Fitting an antibody to a charged helix on citrate lyase acyl carrier protein

This site on the bacterial citrate lyase acyl carrier protein poses a mixed chemical problem. A helix presents arginine, lysine and glutamate right beside aliphatic side chains, so a binder has to cover greasy surface without stranding charges away from water.

The target sequence is: MEIYNKGIAGTLESSDAMITVEPNESGIELYVDSVVMNVYGRQIKELILKTLATLEVAKAKVTVIDKGALECTLKARLECAVYRSCDASRKNIPWENI

The starting antibody Fv is: VH: QVQLQESGPGLVKPSETLSLTCTVSGFSVSKDEKHWVRQAPGKGLEWLGVIFGKIYTEYNTPFTSRLTISVDTSKNQFSLKLSSVTAADTAVYYCARNDEDDEWHWGQGTLVTVSS VL: EIVLTQSPDFQSVTPKEKVTITCRASQSVGSNLHWYQQKPDQSPKLLIKHASELLSGIPSRFSGSGSGTDFTLTINSLEAEDAATYYCQQHVDFPSTFGQGTKLEIK

A model of the two together, with the target as the first chain:
């Protein structure tokens, strides 16, 4: 999938995460700010990177502000942000995969 | 059986690019964390950087302008390039893999000497 | 960057004695702390992962403890082959960092 525009999903509420996906010229740039960074920082980054790989995203700038989200929440927010950033309308989202 | 083996020139001239290859077996080079770590003679271990999967890299701050780590999936290899080397870059260079269980596997190391 | 400070830098030890090496992190690493043994001209050997999980094939005289910022490697009854340099490593996030090392020698 190619990233054309900024896509945002999630909130800054407790147990949630706000994820922003933007176009990038080359590769993945990943910025993570998490309330559990010193315990799960690497695991959060790797979850994000695996999810991007599954969605076939090779170029993106991803910003994650995590307020203690579960892994399933992080994954869902990222998927949503990616689909919103592809210039795809909600009707182009593969609902069977979400 | 996971194995890693470093290869490359043992002698590099100052200002040139140090180039090493790690050949792996027992796992796919397209997966997990692949690391480079070095050890100057008589000194401790210094983490240089990582490539996660095929394309995502992070480099230790002193090396961000000089270091490139890349993957060649067809050869099951990952590589290090360190540009503009000086005598301070003389070290044993290790490649390493960290799996999903946090088990680190190391190559045997290769000495690289930077000398005129 | 998370700085790991080991203590002592060097220790000369009598065989059969108990040896304790400490590692202190500049900030909490939870239990994401690993211990390595390195002998001359060899690559590092992982002894313990996650502060206290002994790797397969490592003698039971080795143990690890701690969480957060303060960690200990213990060799309960030192043997001659345990003479080596020991490193702690944190891997909470990138960059991964190592302690400066603790060299053990046999008296």
């Amino acid at each position: 999938m190619e990233i054309y525009n900024k896509g945002i999903a999630g909130t800054l509420e407790s147990s949630d995460a706000m994820i922003t996906v933007e176009p990038n010229e080359s590769g993945i740039e990943l910025y993570v700010d998490s309330v559990v960074m010193n315990v799960y920082g690497r695991q959060i980054k790797e979850l994000i990177l695996k999810t991007l790989a599954t969605l076939e995203v090779a170029k993106a700038k991803v910003t994650v502000i995590d307020k203690g989200a579960l892994e399933c929440t992080l994954k869902a927010r990222l998927e949503c942000a990616v689909y919103r950033s592809c210039d795809a309308s909600r009707k182009n989202i593969p609902w069977e995969n979400i | 059986q996971v194995q890693l083996q470093e290869s490359g020139p043992g002698l590099v001239k100052p200002s040139e690019t140090l180039s090493l290859t790690c050949t792996v077996s027992g796992f796919s080079v397209s997966k997990d964390e692949k690391h480079w770590v070095r050890q100057a003679p008589g000194k401790g271990l210094e983490w240089l950087g990582v490539i996660f999967g095929k394309i995502y890299t992070e480099y230790n701050t002193p090396f961000t302008s000089r270091l490139t780590i890349s993957v060649d999936t067809s050869k099951n290899q990952f590589s290090l390039k360190l540009s503009s080397v000086t005598a301070a870059d003389t070290a044993v260079y290790y490649c390493a893999r960290n799996d999903e269980d946090d088990e680190w596997h190391w190559g045997q190391g290769t000495l690289v000497t930077v000398s005129s | 960057e998370i700085v790991l400070t080991q203590s002592p830098d060097f220790q000369s030890v009598t065989p059969k004695e108990k040896v304790t090496i400490t590692c202190r992190a500049s900030q909490s690493v939870g239990s994401n702390l690993h211990w390595y043994q390195q002998k001359p001209d060899q690559s590092p050997k992982l002894l313990i992962k996650h502060a206290s999980e002994l790797l397969s094939g490592i003698p039971s005289r080795f143990s690890g403890s701690g969480s957060g910022t303060d960690f200990t490697l213990t060799i309960n009854s030192l043997e001659a082959e345990d003479a080596a340099t020991y490193y702690c490593q944190q891997h909470v996030d990138f960059p991964s960092t190592f302690g400066q090392g603790t060299k053990l020698e046999i008296k």

Numbering runs sequentially along each chain. All structures and outcomes here are computed from models of the interface, not measured.

At the start, heavy-chain E33 and D102 form salt bridges with target R42, while heavy-chain Y56 covers target I28, L30 and L49. Light-chain CDR3 lies against the target's helix and the loop before it. Each candidate is built on the current lead and compared with it.

With heavy-chain F52->V and light-chain V92->A in place, predicted binding falls sharply. In the lead, heavy-chain F52 lies across target E46, L49 and K50, and light-chain V92 rests on target N38 and V39. Both swaps remove packing surface, but the candidate has no reliable pose and neither can be blamed alone.

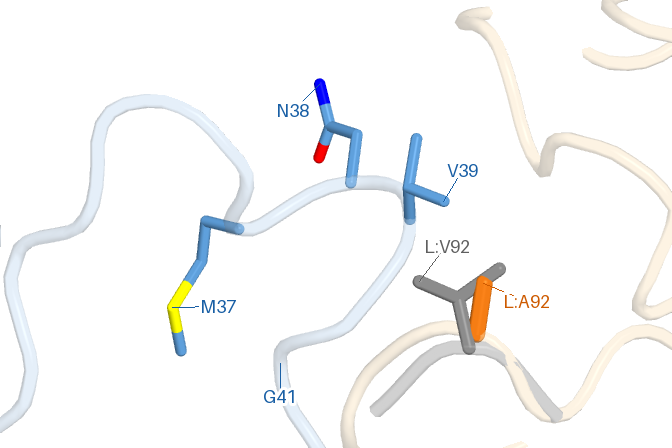
Light-chain V92->A is overlaid on the earlier pose near target N38 and V39, with the old side chain gray, the new one orange and target residues blue. The close-ups each come from a single predicted structure, whose polar contacts are dashed; only those that persist from model to model count as bonds in the text.

If we introduce heavy-chain F52->V with light-chain V92->P, we see much looser predicted binding. The light-chain V92 backbone hydrogen-bonds to that of target R42. Proline might strain this turn, though no dependable pose is available to check.

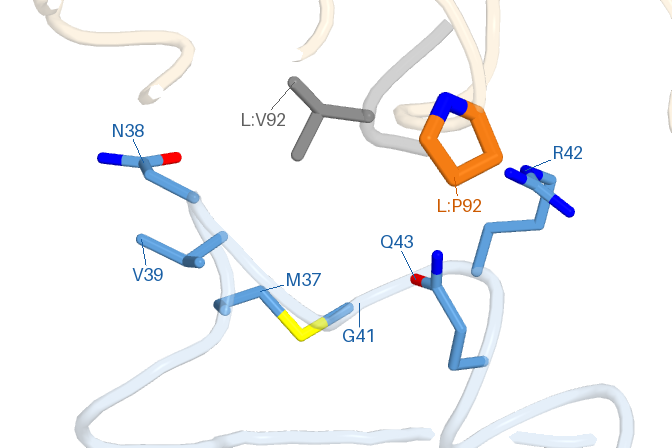
Light-chain V92->P is overlaid on the earlier pose near target N38, V39 and R42.

Relative to the current lead, heavy-chain N98->G with light-chain H91->Y is predicted to strongly disfavor complex formation. Heavy-chain N98 only grazes target R42, whereas light-chain H91 packs against it and hydrogen-bonds to it. Tyrosine may crowd the arginine, or glycine may loosen heavy-chain CDR3, but the new pose is too uncertain to tell.

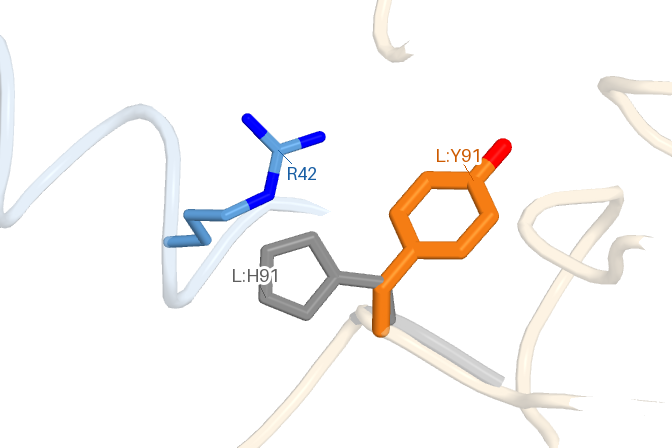
Light-chain H91->Y is overlaid on the earlier pose beside target R42.

The candidate carrying light-chain F94->W shows a large gain in predicted affinity. Phenylalanine contacts only target R42, while tryptophan also reaches K45, E46 and L49. The broader indole probably suits this helix because it covers both leucine and the hydrocarbon stems of charged residues. This becomes the current lead.

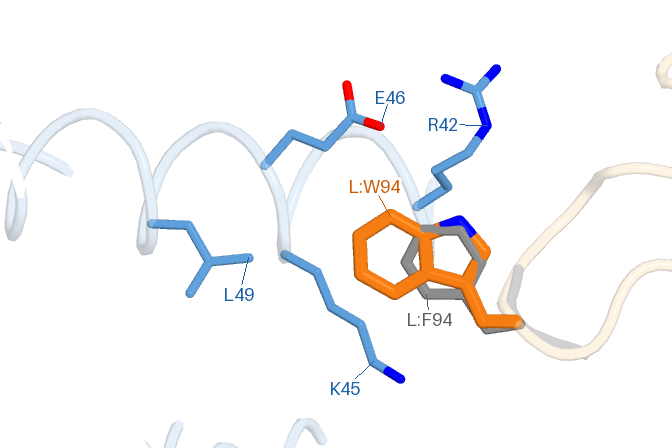
Light-chain F94->W is shown with target R42, K45, E46 and L49.

Pairing heavy-chain E33->Q with light-chain V92->H severely compromises modelled affinity. Glutamine would ease repulsion from target E46 but forfeit the salt bridge to R42, and histidine puts a polar ring where valine meets target N38. No convincing pose emerges.

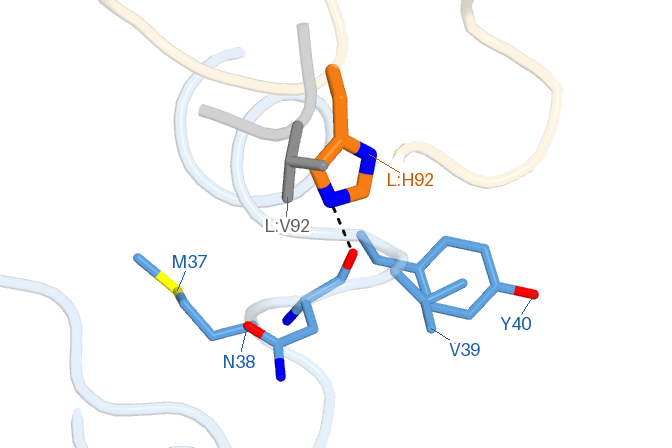
Light-chain V92->H is shown with target M37 through Y40.

For light-chain V29->I plus H91->D, the computed verdict is stabilizing for binding. Aspartate keeps the packing and backbone hydrogen bond with target R42 and replaces histidine's side-chain hydrogen bond with a salt bridge. Light-chain position 29 still just brushes target N38, and light-chain W94 loses target L49. Charge pairing is a plausible cause, although the swaps arrive together. Both carry forward.

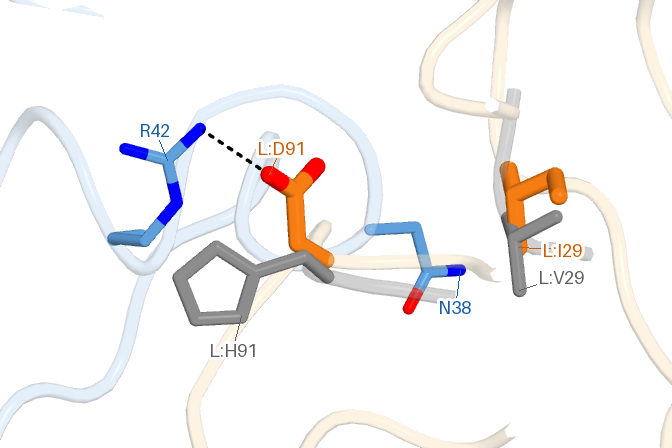
Light-chain H91->D and V29->I are shown with target R42 and N38.

With light-chain N32->S, V92->E and W94->F in place, predicted binding drops steeply. Serine may be too short for asparagine's hydrogen bond to the target V39 backbone, glutamate brings charge to a packing position, and phenylalanine shrinks the ring on the helix. Without a trustworthy pose, these remain guesses.

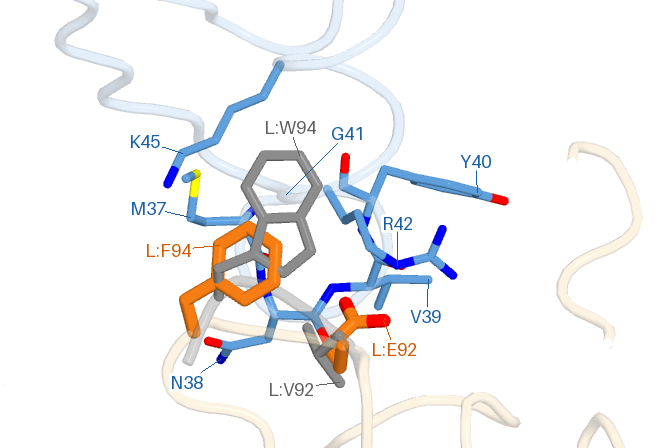
Light-chain V92->E and W94->F are overlaid on the earlier pose near target V39, R42 and K45.

If we introduce heavy-chain F52->W and light-chain G30->R, we get looser modelled binding. Tryptophan covers the same target residues as phenylalanine. Arginine adds packing against target V39 and a hydrogen bond to Y40, and heavy-chain E58 gains contact with target K45. These added contacts do not explain the loss.

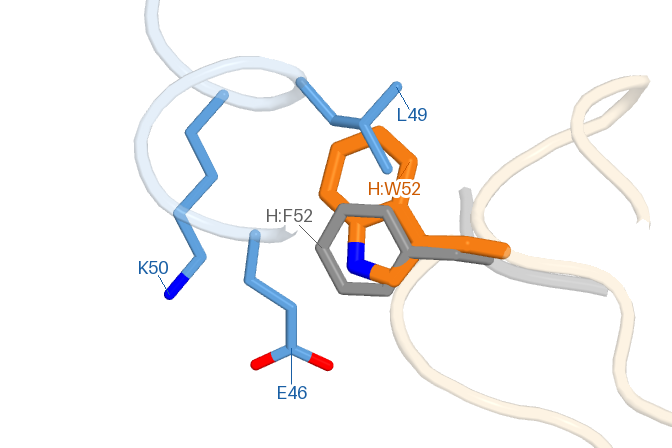
Heavy-chain F52->W is shown with target E46, L49 and K50.

Against the current lead, heavy-chain F52->R with light-chain W94->Y is expected to heavily disfavor the complex. Arginine could pair with target E46, but would also sit near hydrophobic L49 and positive K50, while tyrosine offers less surface than tryptophan. The candidate cannot be placed with confidence.

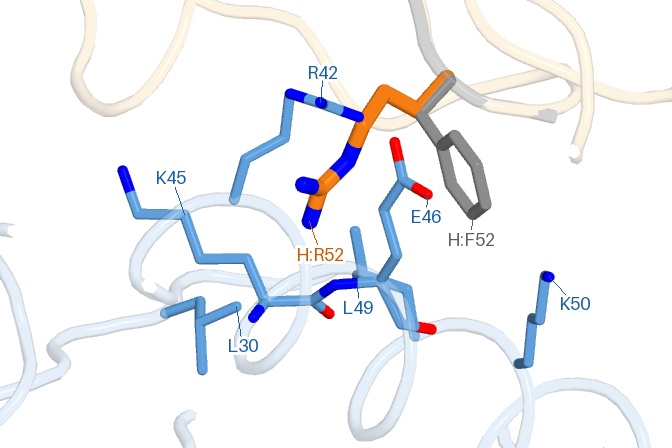
Heavy-chain F52->R is overlaid on the earlier pose near target E46, L49 and K50.

The candidate carrying heavy-chain E33->Q with light-chain I29->V and W94->F shows a large loss of predicted affinity. Its pose is unresolved. Giving up a salt bridge to target R42 and the indole's coverage seems likelier to matter than trimming a residue that hardly reaches target N38.

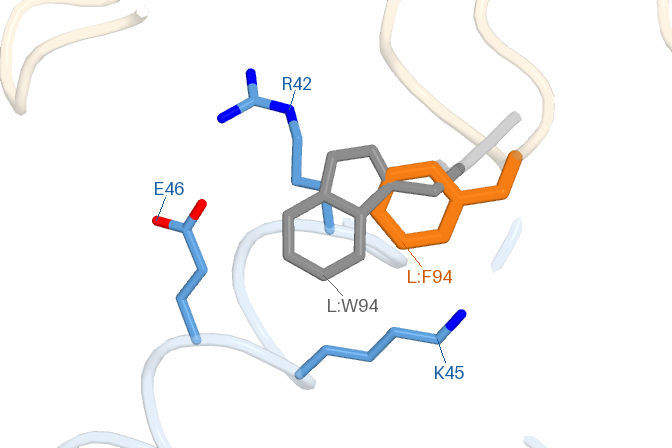
Light-chain W94->F is overlaid on the earlier pose near target R42, K45 and E46.

Combining light-chain I29->Q and V92->Y badly compromises computed affinity. Glutamine stays peripheral, while tyrosine spreads over the target loop and hydrogen-bonds to the backbone of M37, N38 and V39. Meanwhile, light-chain Q27 and N32 lose their hydrogen bonds to target N38 and V39, respectively. The bulky ring may be displacing better interactions than it supplies.

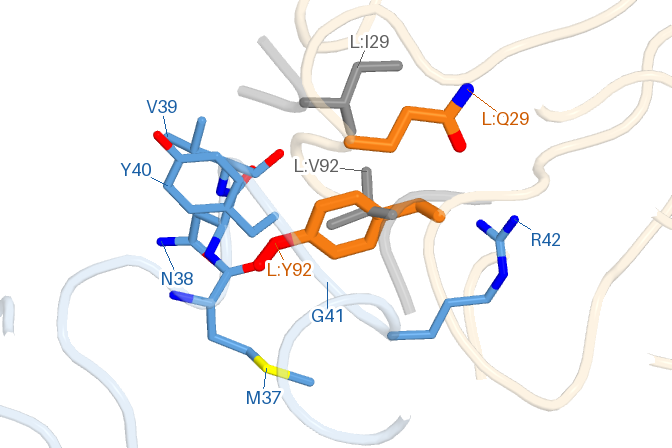
Light-chain V92->Y and I29->Q are shown with target M37 through R42.

For light-chain V92->I plus W94->F, the predicted verdict is strongly destabilizing. No reliable pose results. Losing the indole is the natural suspect, given its earlier benefit on its own, but isoleucine's extra bulk beside target N38 and V39 could contribute.

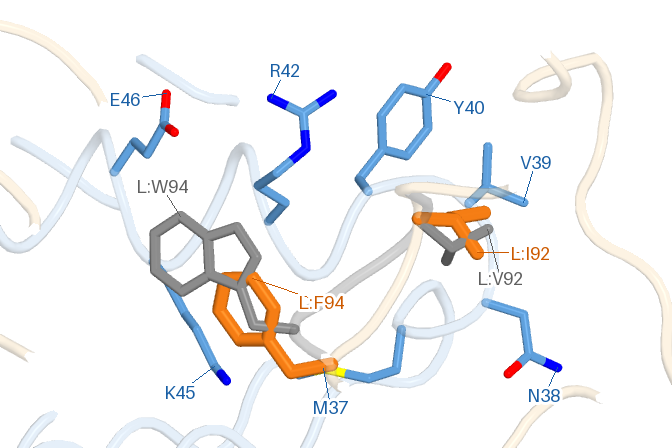
Light-chain V92->I and W94->F are overlaid on the earlier pose near target N38, V39 and R42.

With light-chain S28->N in place, predicted binding stays about level. Either side chain only skims target N38, and light-chain Q27 loses its hydrogen bond to that residue at little apparent cost. The swap is not kept.

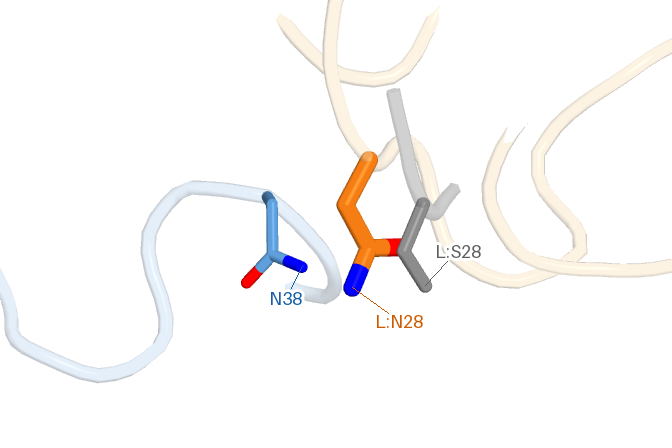
Light-chain S28->N is shown beside target N38.

If we introduce heavy-chain K34->W, F52->V and G53->Y, we see tighter predicted binding. Valine retains only target L49, but tyrosine takes over E46 and K50 and adds A53, where glycine had no steady contact. Heavy-chain I55 also gains target I28 and L49, while heavy-chain position 34 makes no consistent contact before or after.

There are apparent costs, as heavy-chain D32 approaches the like-charged target E46 and light-chain W94 loses contact with it. Still, moving the aromatic ring one position along may explain why valine is now tolerated, though no swap is isolated. All three enter the current lead.

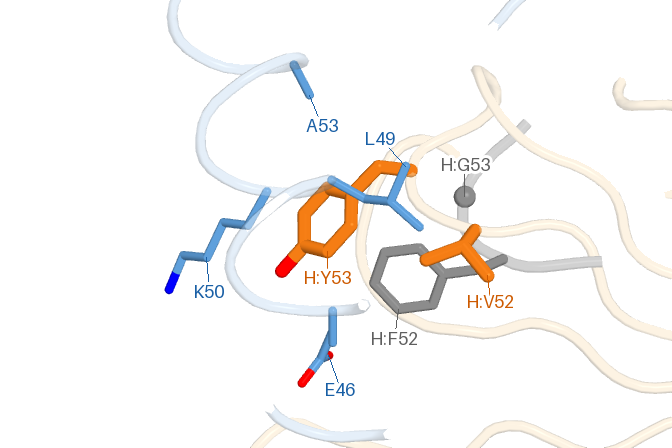
Heavy-chain F52->V and G53->Y are shown with target E46, L49, K50 and A53.

Relative to this lead, light-chain D91->L seems to leave modelled complex formation essentially unaffected. Leucine loses the salt bridge and packing with target R42 but keeps the backbone hydrogen bond. The charge looks dispensable here, perhaps because heavy-chain E33 and D102 already pair with that arginine. The lead keeps aspartate.

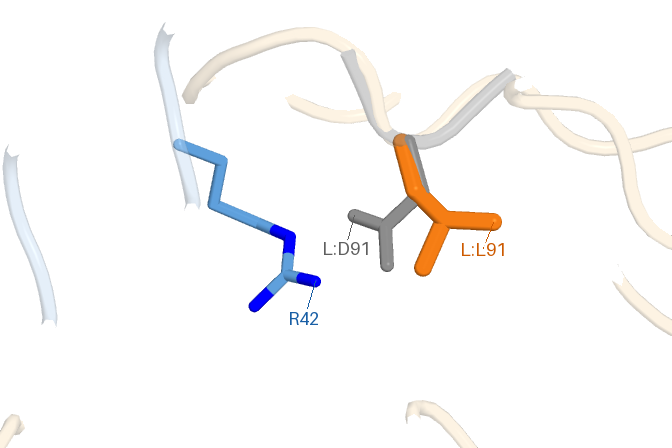
Light-chain D91->L is shown beside target R42.

The candidate carrying light-chain I29->V shows no real change in predicted affinity. Both residues hardly meet target N38, and a new hydrogen bond from light-chain N32 to target Q43 brings no evident benefit. Isoleucine stays, although neither it nor light-chain D91 looks individually essential in this background.

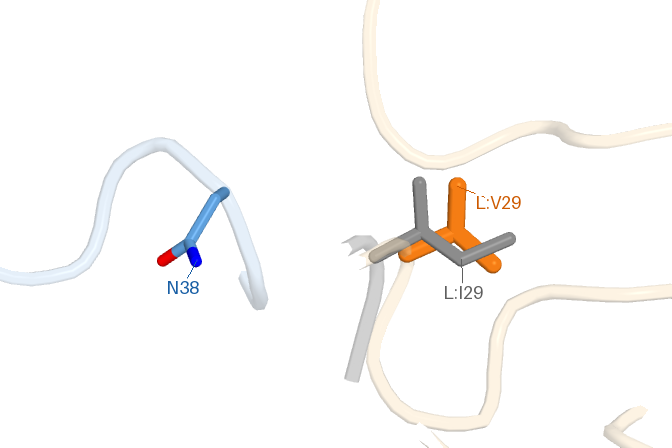
Light-chain I29->V is shown beside target N38.

Heavy-chain Y53->L with light-chain D91->Y compromises predicted affinity. Leucine contacts target L49 and K50 but gives up E46 and A53, and heavy-chain I55 loses target L52. The new tyrosine keeps only the backbone hydrogen bond to target R42. Light-chain W94 regains target E46 and heavy-chain D32 moves away from that charge, apparently without making up for the lost packing.

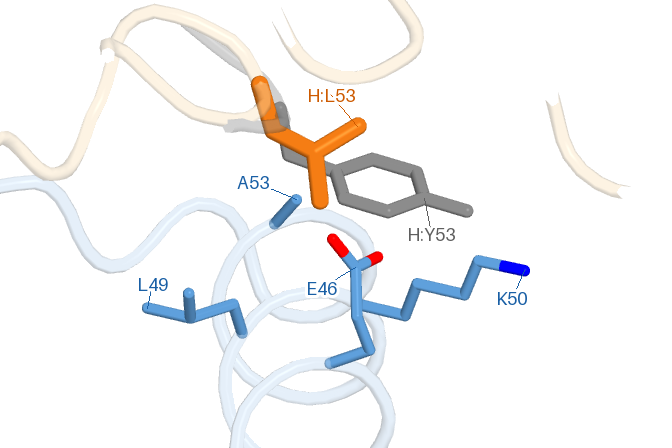
Heavy-chain Y53->L is shown with target E46, L49, K50 and A53.

For light-chain D91->H plus V92->P, the computed verdict is destabilizing. Histidine scarcely reaches target R42, and that position's backbone hydrogen bond disappears. Proline keeps its own bond to target R42 but loses the one to G41, along with packing on V39. Heavy-chain Y53 picks up target L49. Since histidine engages the arginine in the starting design, proline may be distorting the loop.

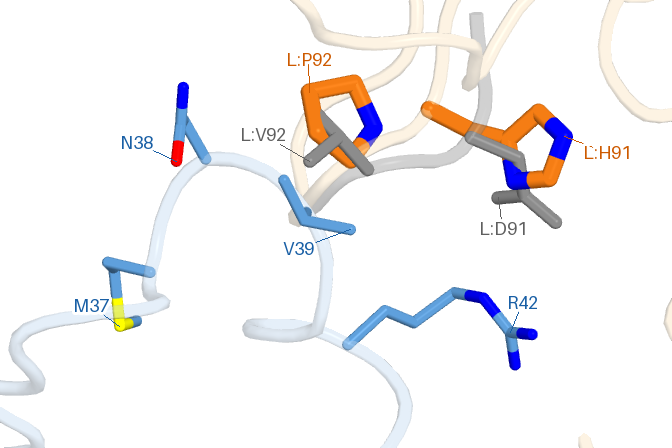
Light-chain V92->P and D91->H are shown with target N38, V39 and R42.

The best design overall carries heavy-chain K34->W, F52->V and G53->Y with light-chain V29->I, H91->D and F94->W, and is predicted to bind far better than the start.

Its sequence is: VH: QVQLQESGPGLVKPSETLSLTCTVSGFSVSKDEWHWVRQAPGKGLEWLGVIVYKIYTEYNTPFTSRLTISVDTSKNQFSLKLSSVTAADTAVYYCARNDEDDEWHWGQGTLVTVSS VL: EIVLTQSPDFQSVTPKEKVTITCRASQSIGSNLHWYQQKPDQSPKLLIKHASELLSGIPSRFSGSGSGTDFTLTINSLEAEDAATYYCQQDVDWPSTFGQGTKLEIK

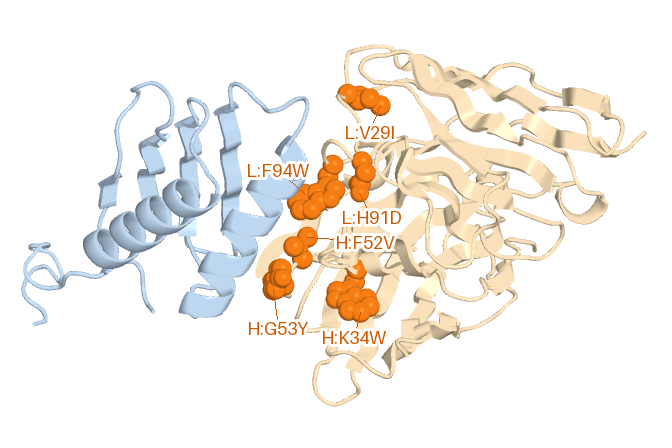
The final complex shows the target in pale blue, the binder in pale orange and the changed side chains as orange spheres.

For this target, the predictions favor broad aromatic rings on the helix. Tryptophan at light-chain 94, against target R42, K45 and L49, has the cleanest support. Every lead also has phenylalanine at heavy-chain 52 or tyrosine at 53 across target E46 and K50. In the best design, heavy-chain I55 and Y56 cover the hydrophobic patch around target I28 and L49.

The favored designs meet target R42 with acidic heavy-chain E33 and D102, and target K45 with light-chain D93. They also hold the start of the helix through backbone hydrogen bonds from light-chain 91, where aspartate and leucine do about equally well, and from a compact valine at light-chain 92. Light-chain N32 adds a bond to the target V39 backbone.

The predictions argue against shrinking light-chain W94, neutralizing heavy-chain E33, replacing light-chain V92 or leaving heavy-chain 52 and 53 both without a ring, though those losses all come from combined swaps. They favor preserving the existing fit around target M37 through Y40 over adding bulky side chains to reach more of that loop.